Side-chain replacements in a minibinder against a DUF6650 family protein

The target is a DUF6650 family protein from Streptosporangiaceae.

Target sequence: MGRIPYEITGISTSLFGIQWQKKDTDRKIAHEVIIFLEDRRLLFGDRHVDDEAHCVQSAIQIRAFITEQLKRHKMGRELCLALKAMRSACRHFVDVAGPQGENFGYRMGPIGANRFGLALGDLRAQMGFYIATIATQYKIEVDDDLSTILPPPPKDEDGDPSWLPGFGGQQGDS

Starting binder sequence: KRRIYDEPELINQIFSWLDRALDNNGPNLKRVLEILKDLLEIFKDNNPEAAKQLKKMIKRAEKLIKR

The two are predicted to dock like this:
Amino acid sequence: MGRIPYEITGISTSLFGIQWQKKDTDRKIAHEVIIFLEDRRLLFGDRHVDDEAHCVQSAIQIRAFITEQLKRHKMGRELCLALKAMRSACRHFVDVAGPQGENFGYRMGPIGANRFGLALGDLRAQMGFYIATIATQYKIEVDDDLSTILPPPPKDEDGDPSWLPGFGGQQGDS
Amino acid sequence: KRRIYDEPELINQIFSWLDRALDNNGPNLKRVLEILKDLLEIFKDNNPEAAKQLKKMIKRAEKLIKR
């Protein structure tokens, strides 16, 4: 029988109170992050909006927002790591795209358009896993739009041609 | 709204999705490995079962990348 990491004999009441306050504070931060992400069209749904520069700008906005959260708040290790992972995913997307999307967009022709779709799908898959992790750990509801990039429920398995969580079957696909 | 935390086995579905990504042996195996490592760091102190599964998937991803 190993030691229980959240319980120390002799002082558990005091540590329990401290842990509860940190968890509640972390939940509030995580909730605010989820609300911010719910307003980022970059992350969900809309394939007919094909503006690489706006997607890159939105990814940069997410990075700045997360950096601000990390600077303004003292948070637990798990939330800090999840936020840093989200920021890193956005950084990689911007690195591949260029700071104005020049590596994917109009200047690269059809090859750039294909690479943009792959990079966007990769970003959405990564963000979906990190958002699901946070939402589960802190019991946060996710709106319908952002939920489209989260892992599917166990009973709703659409044929996934790859690892892209936002690709799967929509309405009308039987 | 979706209440992900009310879905029992959501962690298992995340792992199933990652497992399928490894089975597809797609062009983004290095990215899948990075996701797996990030999730391991997030879970290792508070979900030993998830950490164990993530370690298995990381070893598998590393083997596939080495090919």

All structures and binding changes here come from computed predictions, and none has been measured.

The first mutant is I35V, in the binder's second helix, where Ile35 rests against the target's Gln126 and Phe129. The thing to know about I35V is that it greatly strengthens the predicted interaction. Val35 keeps those contacts and adds the target's Tyr130. Valine is isoleucine minus one carbon, so the shorter side chain may let the helix settle more snugly against the aromatic rings. This becomes the baseline.

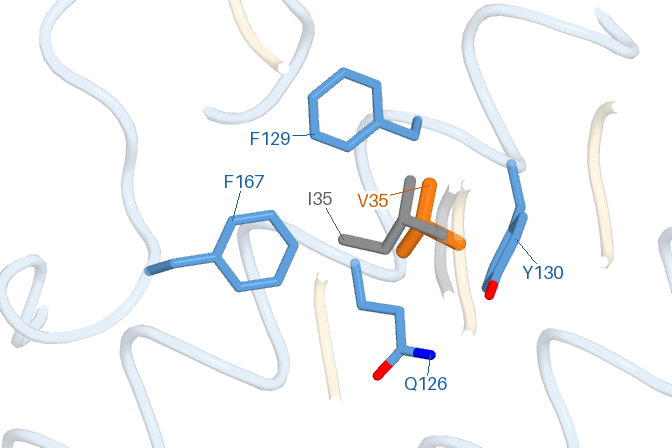
I35V near the target's Gln126, Phe129, Tyr130 and Phe167, with the old side chain gray, the new one orange and target residues blue. These views use one predicted model apiece and draw its polar contacts as dashes; the discussion ignores those that don't recur across predictions.

Next is A50G, in the third helix, where Ala50 has no consistent contact with the target. For the modelled complex, this is an essentially affinity-neutral change. Gly50 makes no lasting contact either, so the lost methyl group probably contributed little to the interface. The baseline keeps alanine.

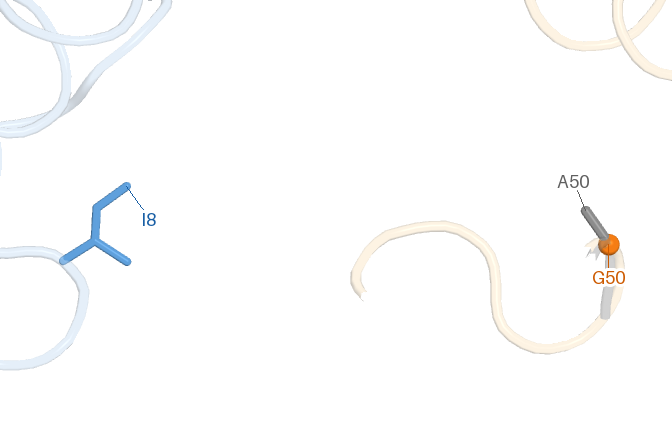
A50G, shown with the target's Ile8.

L18V shortens a residue in the first helix that leans on the target's Phe129. It makes the binder bind far worse in the prediction. Val18 has no stable contact with the target, and the binder shifts position. Valine is probably too short to reach the ring, so the trim removes a useful hydrophobic support. Leu18 stays.

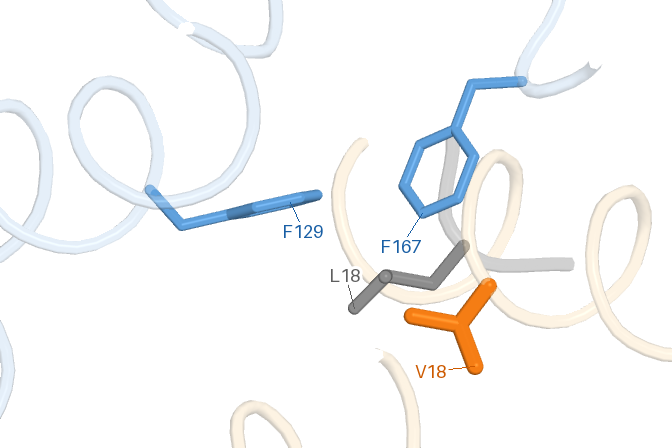
L18V with the target's Phe129 and Phe167.

One turn earlier in that helix, I14M replaces an isoleucine that also touches the target's Phe129. With I14M, the binder is predicted to hold the target more firmly. Met14 contacts both Phe129 and the target's Pro151. A long, flexible, nonpolar chain seems well suited to bridging the two rings. The baseline is now I35V/I14M.

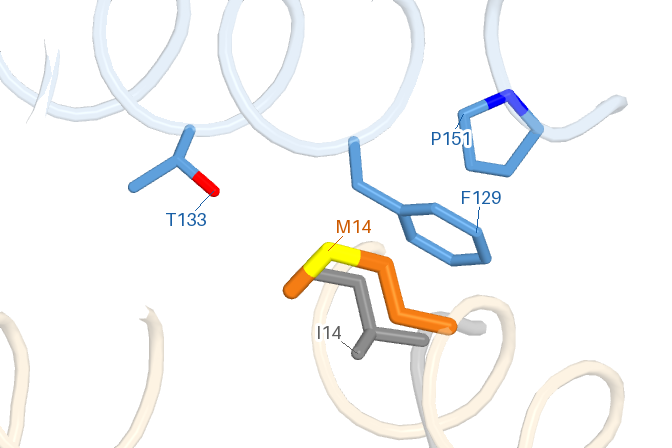
I14M beside the target's Phe129, Thr133 and Pro151.

V35L returns to position 35, where the baseline's valine lies against the target's Gln126, Phe129, Tyr130 and Phe167. This replacement weakens the computed interaction. Leu35 keeps the aromatic contacts but loses Gln126. Since valine does better than both isoleucine and leucine, the likely explanation is limited room at this site. Val35 is retained.

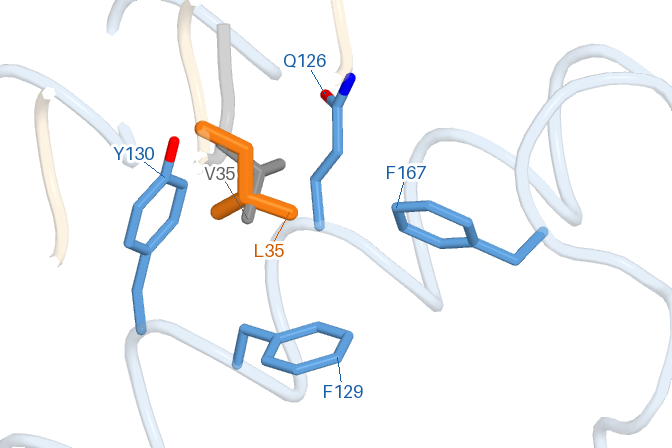
V35L among the target's Gln126, Phe129, Tyr130 and Phe167.

L18F puts an aromatic ring in place of the leucine that sits against the target's Phe129. In the modelled complex, it is a strongly affinity-reducing change. Phe18 only grazes Phe129, and the binder's Arg31, Val32 and Val35 all lose contact with the target's Phe167. The rigid ring probably disrupts the surrounding hydrophobic cluster. Taken with L18V, this suggests a site that needs leucine's particular reach and shape, and the baseline keeps it.

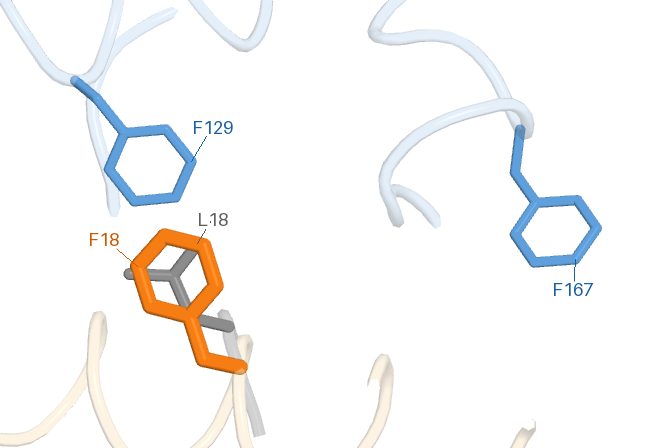
L18F alongside the target's Phe129 and Phe167.

L10M changes a first-helix leucine that contacts the target's Ala132 and Thr136. It is predicted to make the binder bind better. Met10 preserves those contacts and extends to the target's Pro151. Elsewhere, the binder's Trp17 picks up the target's Pro153, and its Asn28 forms a hydrogen bond to the backbone of the target's Gly166. As at position 14, methionine probably helps by spanning the gap between a target helix and the proline-rich loop. The baseline becomes I35V/I14M/L10M.

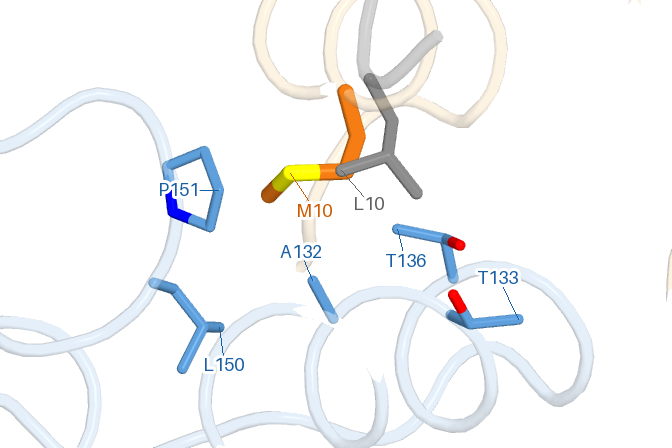
L10M with the target's Ala132, Thr133, Thr136, Leu150 and Pro151.

K1R is at the binder's N-terminus, where Lys1 lies against the target's Asp144 and makes a backbone-to-backbone hydrogen bond with it. With arginine, the binder is expected to hold the target about as firmly. Arg1 still bonds to Asp144 through the backbone, which plausibly explains why the side-chain swap matters so little. The baseline is unchanged.

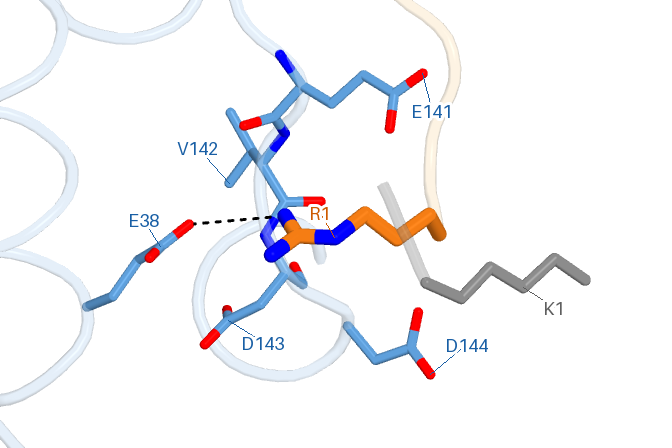
K1R near the target's Glu38, Glu141, Val142, Asp143 and Asp144, with the old binder laid onto the new pose.

W17M replaces a first-helix tryptophan that touches the target's Phe129, Pro153 and Leu164. It leaves the predicted interaction more or less alone. Met17 keeps Phe129 and Leu164, and meets the target's Pro151 and Trp163 instead of Pro153. The hydrogen bond from the binder's Asn28 disappears. Apparently a flexible hydrophobic chain can cover this patch about as well as a large ring. Trp17 remains in the baseline.

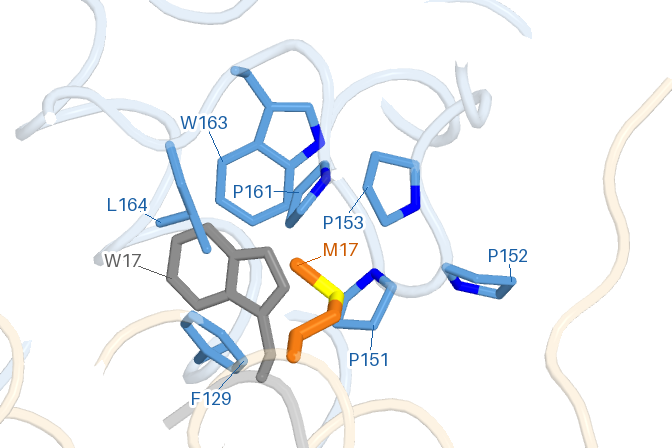
W17M with nearby target residues, including Phe129, Pro151, Pro153, Trp163 and Leu164.

M14K puts lysine where the binder's methionine bridges the target's Phe129 and Pro151. This change sharply reduces predicted affinity. The mutant has no reliable bound arrangement, so its contacts cannot be read. Lysine is long and flexible like methionine, but it ends in a charge that would be costly to bury between nonpolar rings. That would also explain why even the shorter isoleucine was tolerated here. Met14 stays.

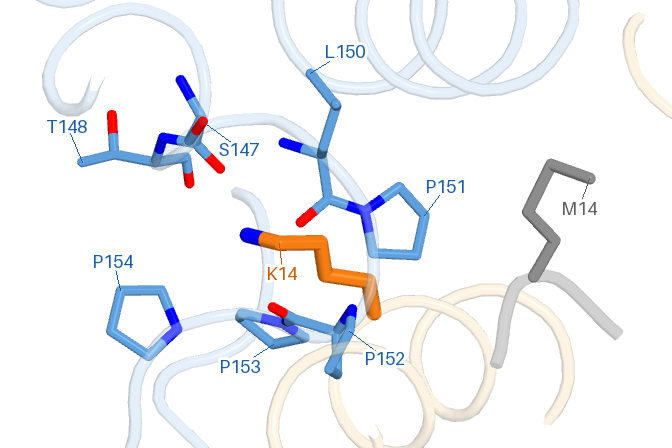
M14K laid onto the earlier design's pose, with the target's Ser147, Thr148 and Leu150 through Pro154.

I4E is in the N-terminal loop, where the binder's Ile4 touches the target's Glu141. The mutant is predicted to bind much as the baseline does. Glu4 puts a negative charge near Glu141, while the binder's Arg3 and Glu9 gain contacts with the target's Pro153 and Pro154, respectively. Water or loop flexibility may soften the repulsion, though the contacts don't settle this. The replacement is not kept.

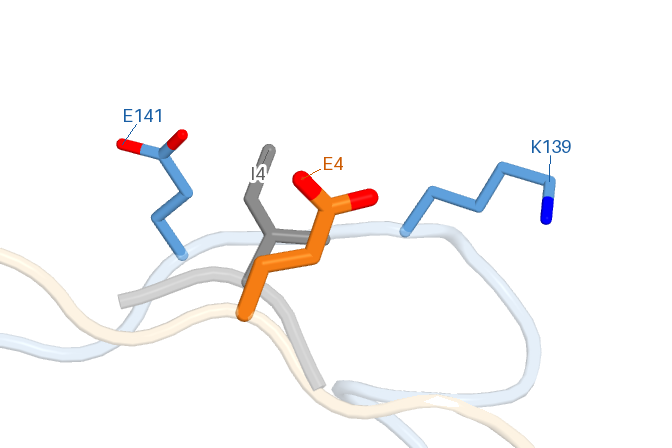
I4E next to the target's Lys139 and Glu141.

I42L alters a residue late in the second helix that rests on the target's Glu78 and Ala82. The binder's computed hold on the target is about the same. Leu42 adds the target's Leu81 and Thr133, while the binder's Trp17 loses Leu164 and its Asn28 loses the Gly166 bond. These changes may offset each other, or the site may simply accept either isomer. Ile42 is retained.

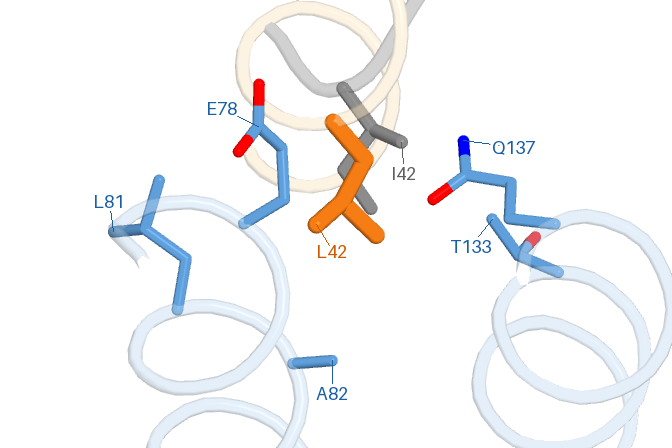
I42L with the target's Glu78, Leu81, Ala82, Thr133 and Gln137.

R3I removes a charge from the N-terminal loop, where the binder's Arg3 forms a backbone-to-backbone hydrogen bond with the target's Val142. The modelled interaction is essentially unaffected. Ile3 makes the same bond, which suggests that this position contributes mainly through its backbone. The baseline keeps arginine.

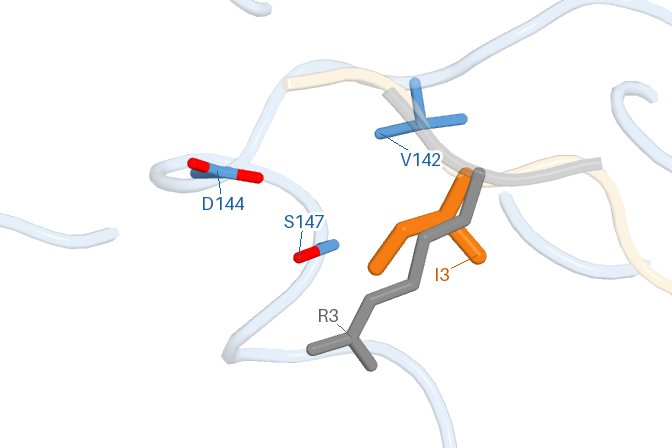
R3I near the target's Val142, Asp144 and Ser147.

E7Y sits near the start of the first helix, where the binder's Glu7 touches the target's Thr136. For the predicted complex, it is an affinity-reducing change. Tyr7 keeps that contact, hydrogen-bonds to the Thr136 backbone and reaches the target's Lys139. Meanwhile the binder's Trp17 and Arg31 stop resting against the target's Pro153 and Gln126, respectively. Similar losses occur in neutral mutants, so the contacts don't clearly explain the decline. Glu7 stays.

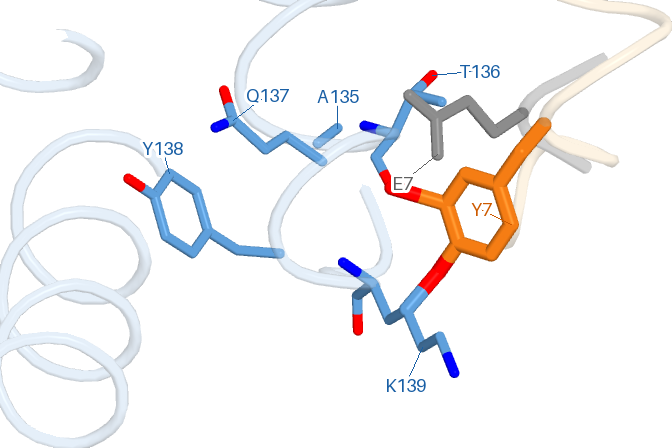
E7Y beside the target's Ala135, Thr136, Gln137, Tyr138 and Lys139.

K1E reverses the charge of the binder's terminal lysine, which touches the target's Asp144 and pairs with its backbone. It makes no appreciable difference to predicted binding. Glu1 only brushes the target's Val142, Asp143 and Asp144, while the binder's Arg2 gains a salt bridge to the target's Glu141. Together with K1R, this suggests an adaptable terminus with little charge preference. The baseline keeps Lys1.

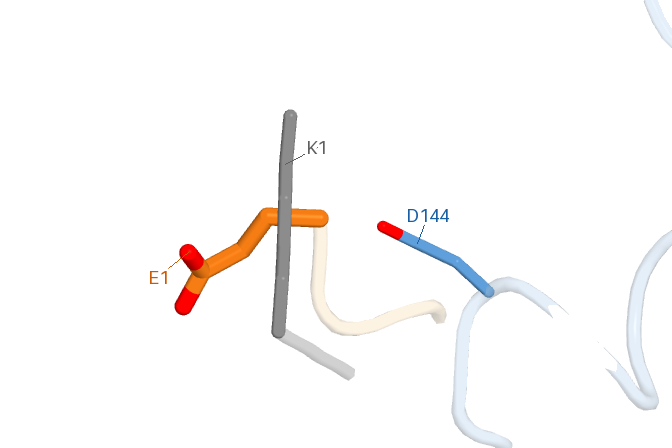
K1E and the target's Asp144, with the old binder laid onto the new pose.

The best design overall is L10M/I14M/I35V, which has a confidently modelled interface and is predicted to bind far better than the starting binder.

Final binder sequence: KRRIYDEPEMINQMFSWLDRALDNNGPNLKRVLEVLKDLLEIFKDNNPEAAKQLKKMIKRAEKLIKR

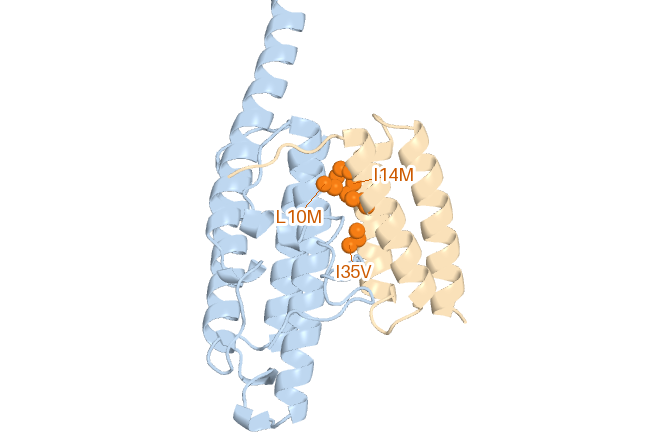
The final complex, with the target pale blue, the binder pale orange and the side chains that differ from the start as orange spheres.

For this target, the predictions favor a closely fitted hydrophobic face around its Phe129, Phe167 and Pro151. On the binder, that means flexible, nonpolar methionines at positions 10 and 14, leucine at 18 and compact valine at 35. Position 17 accepts tryptophan or methionine, and 42 accepts isoleucine or leucine. Around this core, the final model has the binder's Arg31 hydrogen-bonded to the target's His92 and Gln126, its Asp38 bonded to Tyr130, and its Glu41 in a salt bridge with Arg77, although none of these was varied.

The replacements tried at binder positions 1, 3, 4 and 50 make little predicted difference. What the predictions argue against is a positive charge at 14, shrinking or enlarging Leu18, the larger isoleucine or leucine at 35, and tyrosine at 7, despite its extra local contacts.